# Mutating a minibinder against a Pseudomonas helix-turn-helix protein

The target is a helix-turn-helix domain-containing protein from Pseudomonas, and the sequence used may be only one domain of it. The site is mostly helical, with a few loop residues, and carries many charged side chains. An 87-residue minibinder meets it with its second and third helices.

Target sequence: MKNLNAVDYAEVFGRALRQRRKELGYSQEAIAEKAGVQRNYISSLERGKYQPTISVVFGLATALNYTPSELVAEVEKLLTAET

Starting binder: SAKDAIKAFFDAKLPEFIERLKTEEKGKSYAEIRAVKIALVNEFNDKLEAFVKSFGLSEKAMNKAIDKYETLMMDALEEVVEELMAQ

Modelled complex:
């Protein structure tokens, strides 16, 4: 039985990542380089294929000129804006 | 040219994928419509990567083309989701 109250955090995180990256004017390749990951990994996150680990969240926050708390807060805002 | 062919590929897929997303509107929750969008974006990305790879471009040129058209498709489909949810 699937968790009926589970939020698709991968999808929401992907939207938060993409919105901020576009805000800063970075391509997927540029943000991947800043975060020390491959472009395809950024693409996969933005397409909701994977949930990021906490270490990935921390690394991406820095690349996005956020604290980890600010990045998580953006995810929370997207979750609440849909209700 | 490869650039022109990839653009033509995108131009053909864009209206198709928009229409496919729009046909899912009735009876679906916001979360269900977003799941359809994700599936469509991932299907498009798979087809785009295969098509772009067929031209024998450098890795840099392939990544640039894929990034561009993935972004354009994602933007378009997100706008459709927002329109559907505003109804």
């Amino acid at each position: 039985m699937k968790n009926l109250n589970a939020v698709d955090y991968a999808e929401v995180f992907g939207r938060a990542l993409r919105q901020r990256r576009k805000e800063l004017g970075y391509s997927q390749e540029a943000i991947a380089e800043k975060a020390g990951v491959q472009r395809n990994y950024i693409s996969s996150l933005e397409r909701g294929k994977y949930q990021p680990t906490i270490s990935v969240v921390f690394g991406l926050a820095t690349a996005l000129n956020y604290t980890p708390s600010e990045l998580v807060a953006e995810v929370e805002k997207l979750l609440t804006a849909e209700t | 040219s490869a650039k022109d062919a990839i653009k033509a590929f995108f131009d053909a897929k864009l209206p198709e994928f928009i229409e496919r997303l729009k046909t899912e509107e009735k009876g679906k929750s916001y979360a269900e419509i977003r799941a359809v969008k994700i599936a469509l974006v991932n299907e498009f990305n798979d087809k785009l990567e295969a098509f772009v790879k067929s031209f024998g471009l450098s890795e840099k040129a392939m990544n640039k083309a894929i990034d561009k058209y993935e972004t354009l498709m994602m933007d378009a489909l997100e706008e459709v989701v927002e329109e559907l949810m505003a109804q």

All structures and outcomes here come from a prediction model, and real binding may differ.

## The two contact helices

The first mutant is Met74→Glu, on binder helix 3, where methionine rests against the target's Arg18 and Glu46. It scores below the starting design, and the model cannot place it reliably. A carboxylate might suit Arg18, but it would also sit near Glu46, and that repulsion may be the problem.

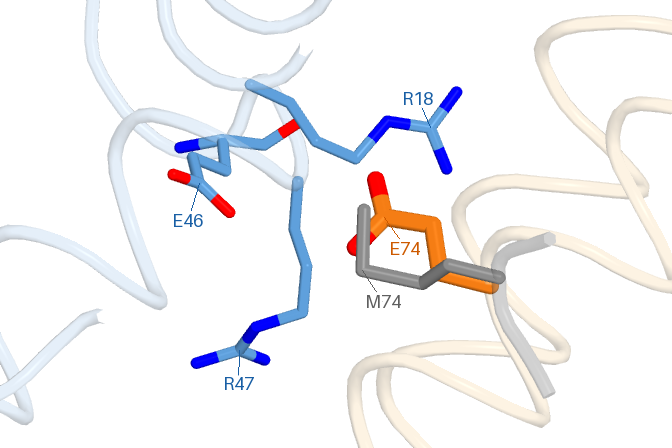
Met74→Glu, with the old side chain in gray, the new one in orange, and target Arg18, Glu46 and Arg47 in blue. The close-ups each come from a single predicted structure, whose polar contacts are dashed; the text follows the consensus of the predictions, so the two can differ.

Ile66→Asp and Asp67→His come together. Ile66 grazes target Arg39, while Asp67 lies against target Gln28 and hydrogen-bonds to its backbone. The pair is predicted to weaken binding. No dependable pose emerges, and neither mutation can be singled out.

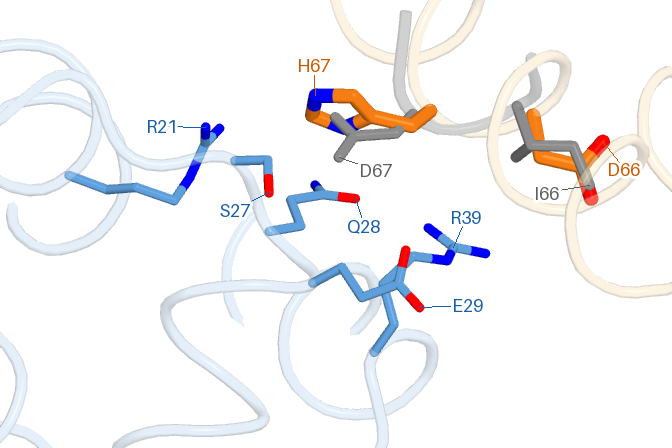
Ile66→Asp and Asp67→His near target Gln28, Glu29 and Arg39.

Arg34→Thr with Asp67→Gly changes that same aspartate along with a helix 2 arginine, which forms salt bridges with target Glu11 and Glu82 and leans on the like-charged Arg15. This mutant is predicted to bind worse, and its placement is uncertain. Both replacements are shorter and uncharged, so lost contacts on either helix could be responsible.

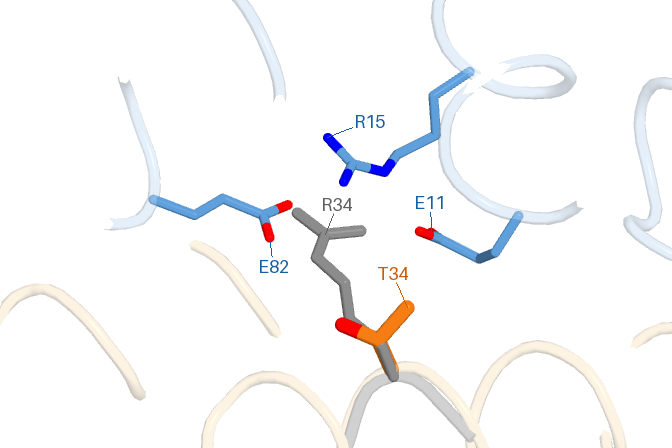
Arg34→Thr, laid onto the earlier design's pose, with target Glu11, Arg15 and Glu82.

Asn42→Gln adds one methylene to a helix 2 residue that hydrogen-bonds to both the backbone and side chain of target Arg47. The modelled interface deteriorates, leaving no well-defined pose. Since the amide is retained, those bonds probably depend on its exact reach.

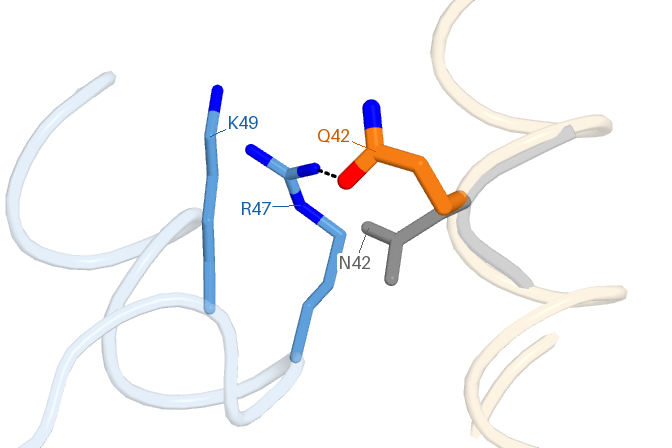
Asn42→Gln beside target Arg47 and Lys49.

Arg34→Glu and Asp67→Ser replace the arginine bridging target Glu11 and Glu82 and the aspartate at target Gln28. Together they are predicted to destabilize the complex. The model offers no trustworthy contacts, though a glutamate facing two target acids is a plausible liability, and the serine may contribute.

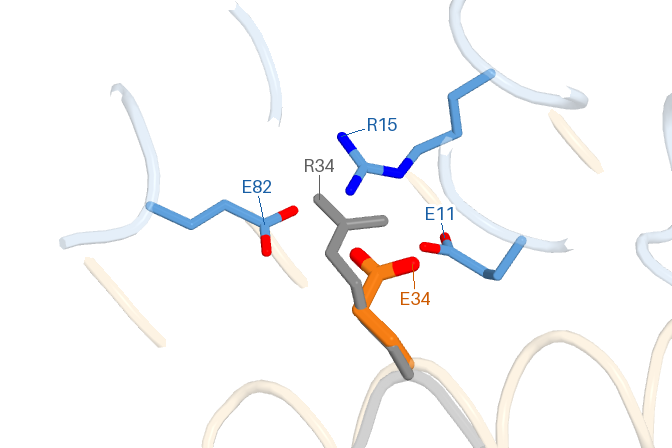
Arg34→Glu, superimposed on the earlier design's pose, with target Glu11, Arg15 and Glu82.

Tyr30→Arg changes a ring resting on target Glu82, and Asn42→His changes the amide bonded to target Arg47. The mutant scores below the start, which remains the best design so far. Its pose is unresolved. Histidine may not reproduce asparagine's bonding geometry, but its effect cannot be separated from that of Arg30.

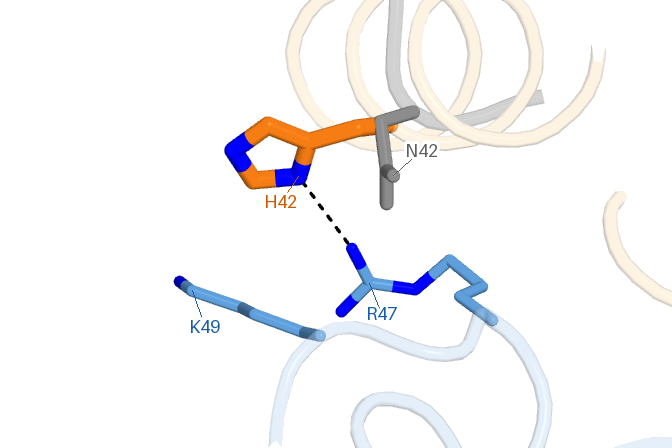
Asn42→His next to target Arg47 and Lys49.

## Along the target's arginines

Glu70→Asp and Thr71→Asp alter neighbors on helix 3. Glu70 hydrogen-bonds to target Gln28 and Ser43 and pairs with Arg39 and Arg47, close to the acidic Glu46. Thr71 bonds through its backbone to target Arg18. The modelled interface improves, and this becomes the best design so far.

Asp71 keeps the backbone bond and adds salt bridges to target Arg18, Arg21 and Lys22. Asp70 retains only the Arg47 bridge, while binder Asp67 trades its bond to target Gln28 for a bridge to Arg39. An acid facing that basic cluster is an attractive explanation, though the two mutations arrive together.

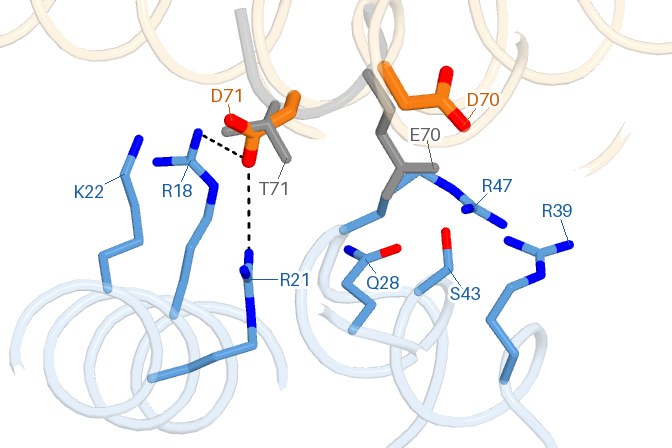
Glu70→Asp and Thr71→Asp among target Arg18, Arg21, Lys22 and Arg47.

On that background, Asn45→Val replaces an amide that touches and hydrogen-bonds to target Arg47. The mutation is predicted to weaken binding. Valine keeps the packing without the bond, binder Asp67 loses its bridge to target Arg39, and Asp70 gains bonds to target Gln28 and Ser43. With contacts moving both ways, the cause is unclear.

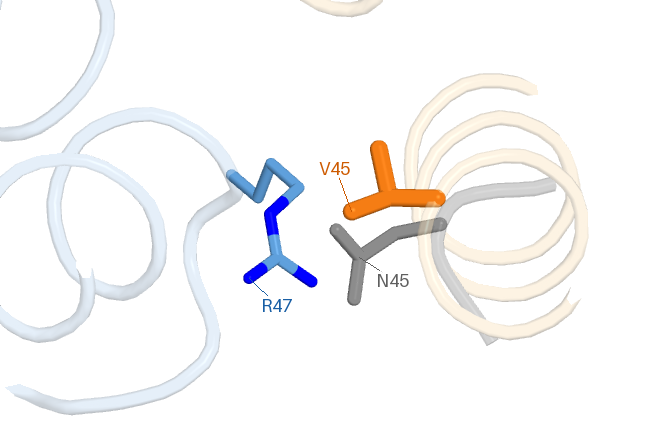
Asn45→Val against target Arg47.

Lys37→Phe and Asn42→Tyr put aromatic rings in place of a lysine paired with target Glu11, near Arg15, and the asparagine holding target Arg47. This mutant scores far below the best design so far and cannot be positioned with confidence. Lost polar contacts and added bulk could both matter.

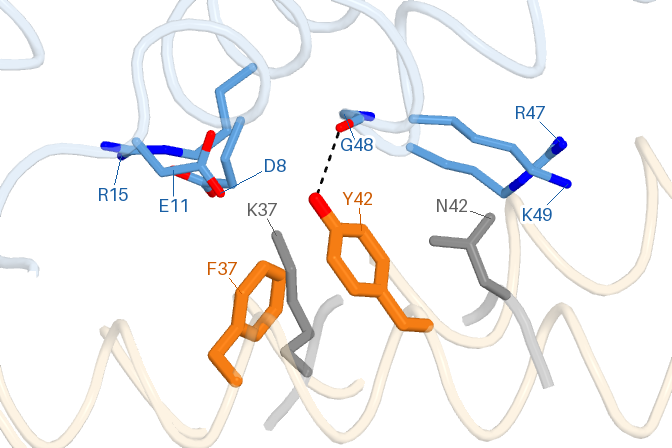
Lys37→Phe and Asn42→Tyr with target Glu11, Arg15 and Arg47.

Next, Asn45→Tyr accompanies Met74→Asn. Asn45 bonds to target Arg47, and Met74 lies across target Arg18, Glu46 and Arg47. Predicted binding is about unchanged, and neither mutation is kept. Tyr45 still touches Arg47 and bonds to target Arg39, while Asn74 touches only Arg18. Helix 2 loses salt bridges to target Glu11 and Glu82, but binder Asp70 gains bonds to target Gln28 and Ser43, so gains and losses may cancel.

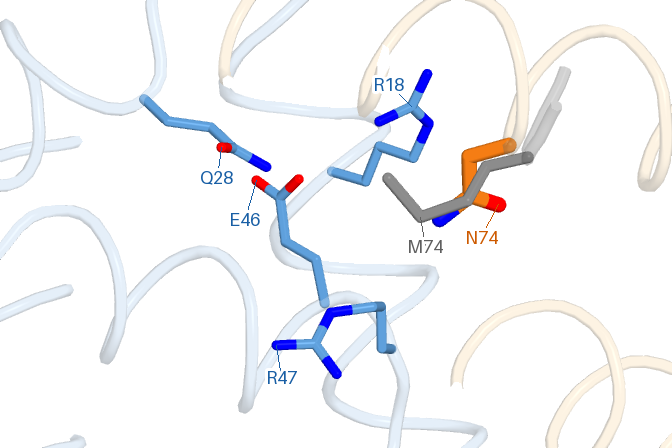
Met74→Asn near target Arg18, Glu46 and Arg47.

## Around target Asp8 and Glu11

Ile38→Asp changes a side chain resting on target Glu11, and Asn63→Glu changes one hydrogen-bonded to target Arg39. The combination is predicted to destabilize the complex. Asp38 now sits near target Asp8 and Glu11, and Glu63 gives up Arg39 and lies near target Glu29. Repulsion at either site is a likely cost.

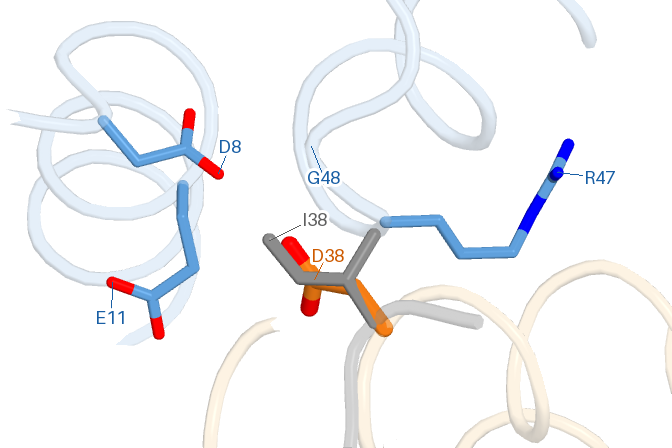
Ile38→Asp beside target Asp8 and Glu11.

Ile38→Lys replaces the same isoleucine at target Glu11, this time alone. It is predicted to bind far better and is carried forward. Lysine preserves the packing against Glu11, forms a salt bridge with target Asp8, and reaches target Gly48, hydrogen-bonding to its backbone. Its hydrocarbon stem seems to do isoleucine's job while its amine complements the acidic patch.

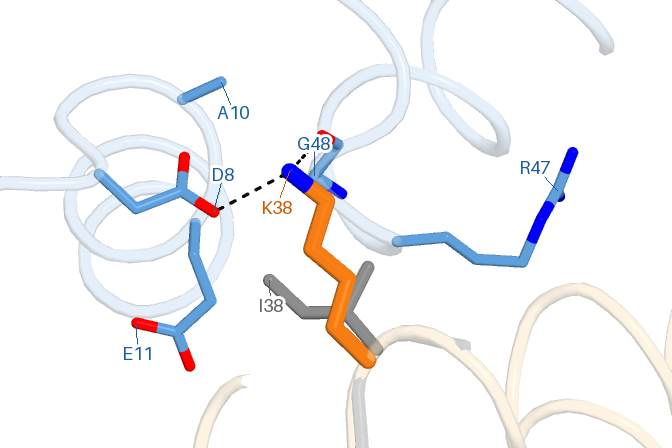
Ile38→Lys with target Asp8, Glu11 and Gly48.

## Around target Gln28, Ser43 and Arg47

Asp70→Glu restores the original residue where aspartate now only brushes target Ser43 and Arg47. The mutant scores about level with the best design so far, so Asp70 stays. Glutamate bonds to target Gln28 and Ser43 but approaches Glu46, and binder Asp67 loses its bridge to target Arg39. This indifference suggests that Asp71 drove the earlier paired gain.

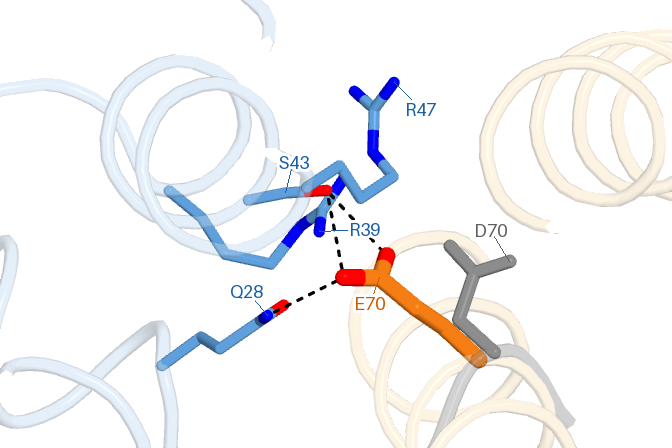
Asp70→Glu among target Gln28, Ser43 and Arg47.

Ile66→Met changes a residue in glancing contact with target Arg39. It is predicted to strengthen binding and joins the best design so far. Methionine itself still hardly meets Arg39. Its neighbor Asp67, however, leaves its Arg39 salt bridge, settles against target Gln28 and bonds to the backbones of Gln28 and Glu29, while Asp71 loses its bridge to target Lys22. The benefit may therefore be indirect.

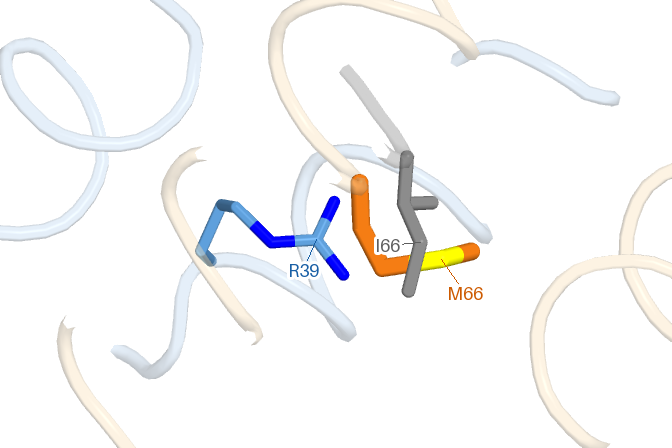
Ile66→Met near target Arg39.

Asp70→Glu returns with Met66 in place. Here the aspartate bonds to target Gln28 and Ser43 and pairs with Arg47, close to Glu46. The modelled interface holds roughly steady, and aspartate is again retained. Glutamate keeps the hydrogen bonds and pairs with target Arg39 instead, apparently an even trade, although binder Asn45 loses its bond to Arg47 and Met74 its contact there.

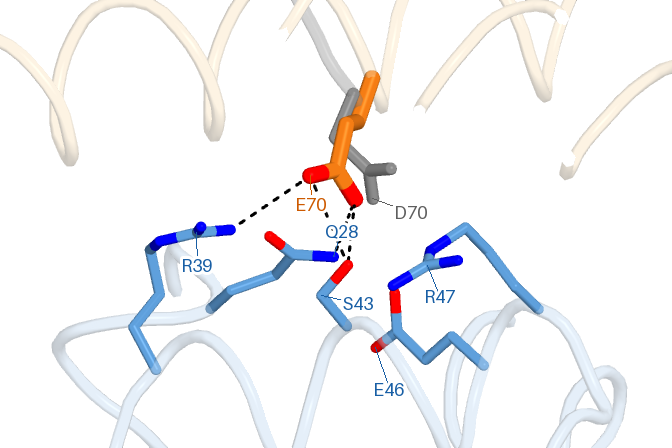
Asp70→Glu with target Gln28, Arg39, Ser43 and Arg47.

Val41→Ala and Asn45→Val alter two residues lying against target Arg47, the asparagine also hydrogen-bonding to it. Predicted binding hardly moves, and the pair is not kept. Ala41 scarcely reaches the arginine, Val45 stays against it, and binder Asp70 no longer crowds target Glu46. The earlier cost of Val45 thus seems to depend on its surroundings.

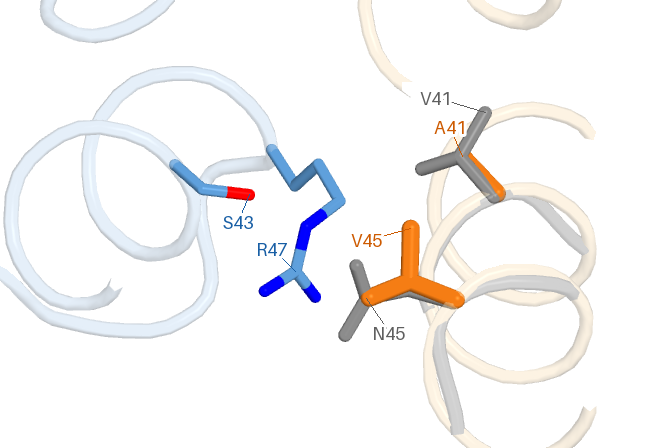
Val41→Ala and Asn45→Val beside target Ser43 and Arg47.

Tyr30→Lys comes with Asp70→Asn. The tyrosine touches and hydrogen-bonds to target Glu82, and the aspartate engages target Gln28, Ser43 and Arg47, near Glu46. This mutant scores above the best design so far and replaces it. Lys30 rests on Glu82, which regains its salt bridge with binder Arg34. Asn70 bonds only to Ser43, and binder Asn45 loses its bond to Arg47. Either the restored bridge or relief of repulsion from Glu46 could explain the gain.

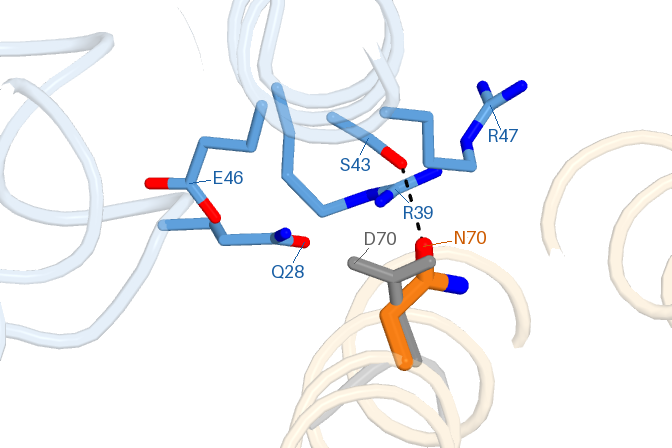
Asp70→Asn near target Gln28, Ser43, Glu46 and Arg47.

Asn42→Ile and Asn45→Trp put hydrophobic side chains around target Arg47, which Asn42 hydrogen-bonds to and both asparagines touch. The modelled interface deteriorates sharply. Ile42 makes only marginal contact, Trp45 lies against the arginine, and binder Asn70 loses its bond to target Ser43. Losing the Asn42 bonds is a likely cause, given the glutamine result, but tryptophan's bulk may add to it.

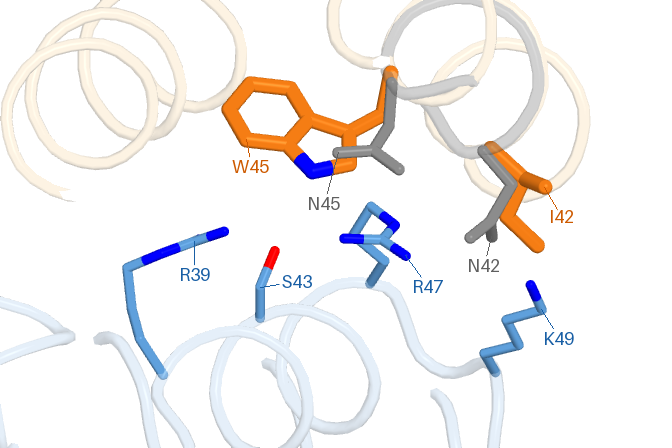
Asn42→Ile and Asn45→Trp with target Arg39, Ser43 and Arg47.

## The whole interface

The best design overall carries Tyr30→Lys, Ile38→Lys, Ile66→Met, Glu70→Asn and Thr71→Asp. It is predicted to bind far better than the start, with a confidently modelled interface.

Final binder: SAKDAIKAFFDAKLPEFIERLKTEEKGKSKAEIRAVKKALVNEFNDKLEAFVKSFGLSEKAMNKAMDKYNDLMMDALEEVVEELMAQ

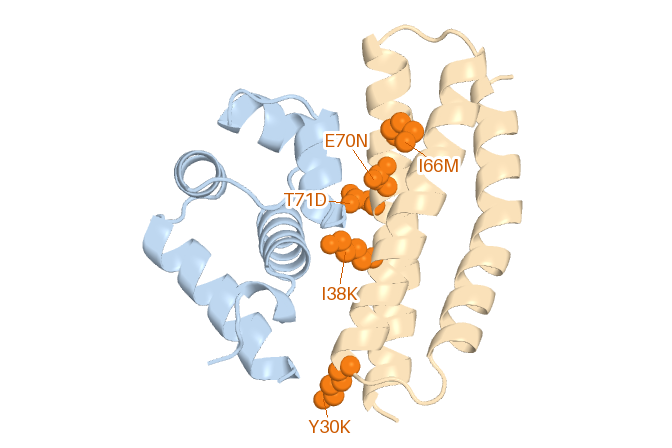
The final complex, with the target in pale blue, the binder in pale orange and side chains that differ from the start as orange spheres.

The predictions favor a binder whose charges mirror the target's. On helix 2, that means Arg34, Lys37 and especially Lys38 facing the target acids Asp8, Glu11 and Glu82. Position 42 appears to need asparagine's short amide for target Arg47, since every mutant replacing it scores lower. Positions 41 and 45 tolerate some change, depending on context.

On helix 3, the predictions favor Asp71 and Asp75 opposite target Arg18, Arg21 and Lys22, and Asp67 at the backbone of target Gln28 and Glu29, with methionine beside it at 66. Position 70 suits a polar side chain that reaches target Ser43, and it need not be charged. They argue against an acid at 74, near target Glu46, and, from paired mutations only, against acids at 34, 38 or 63 and against replacing Asp67.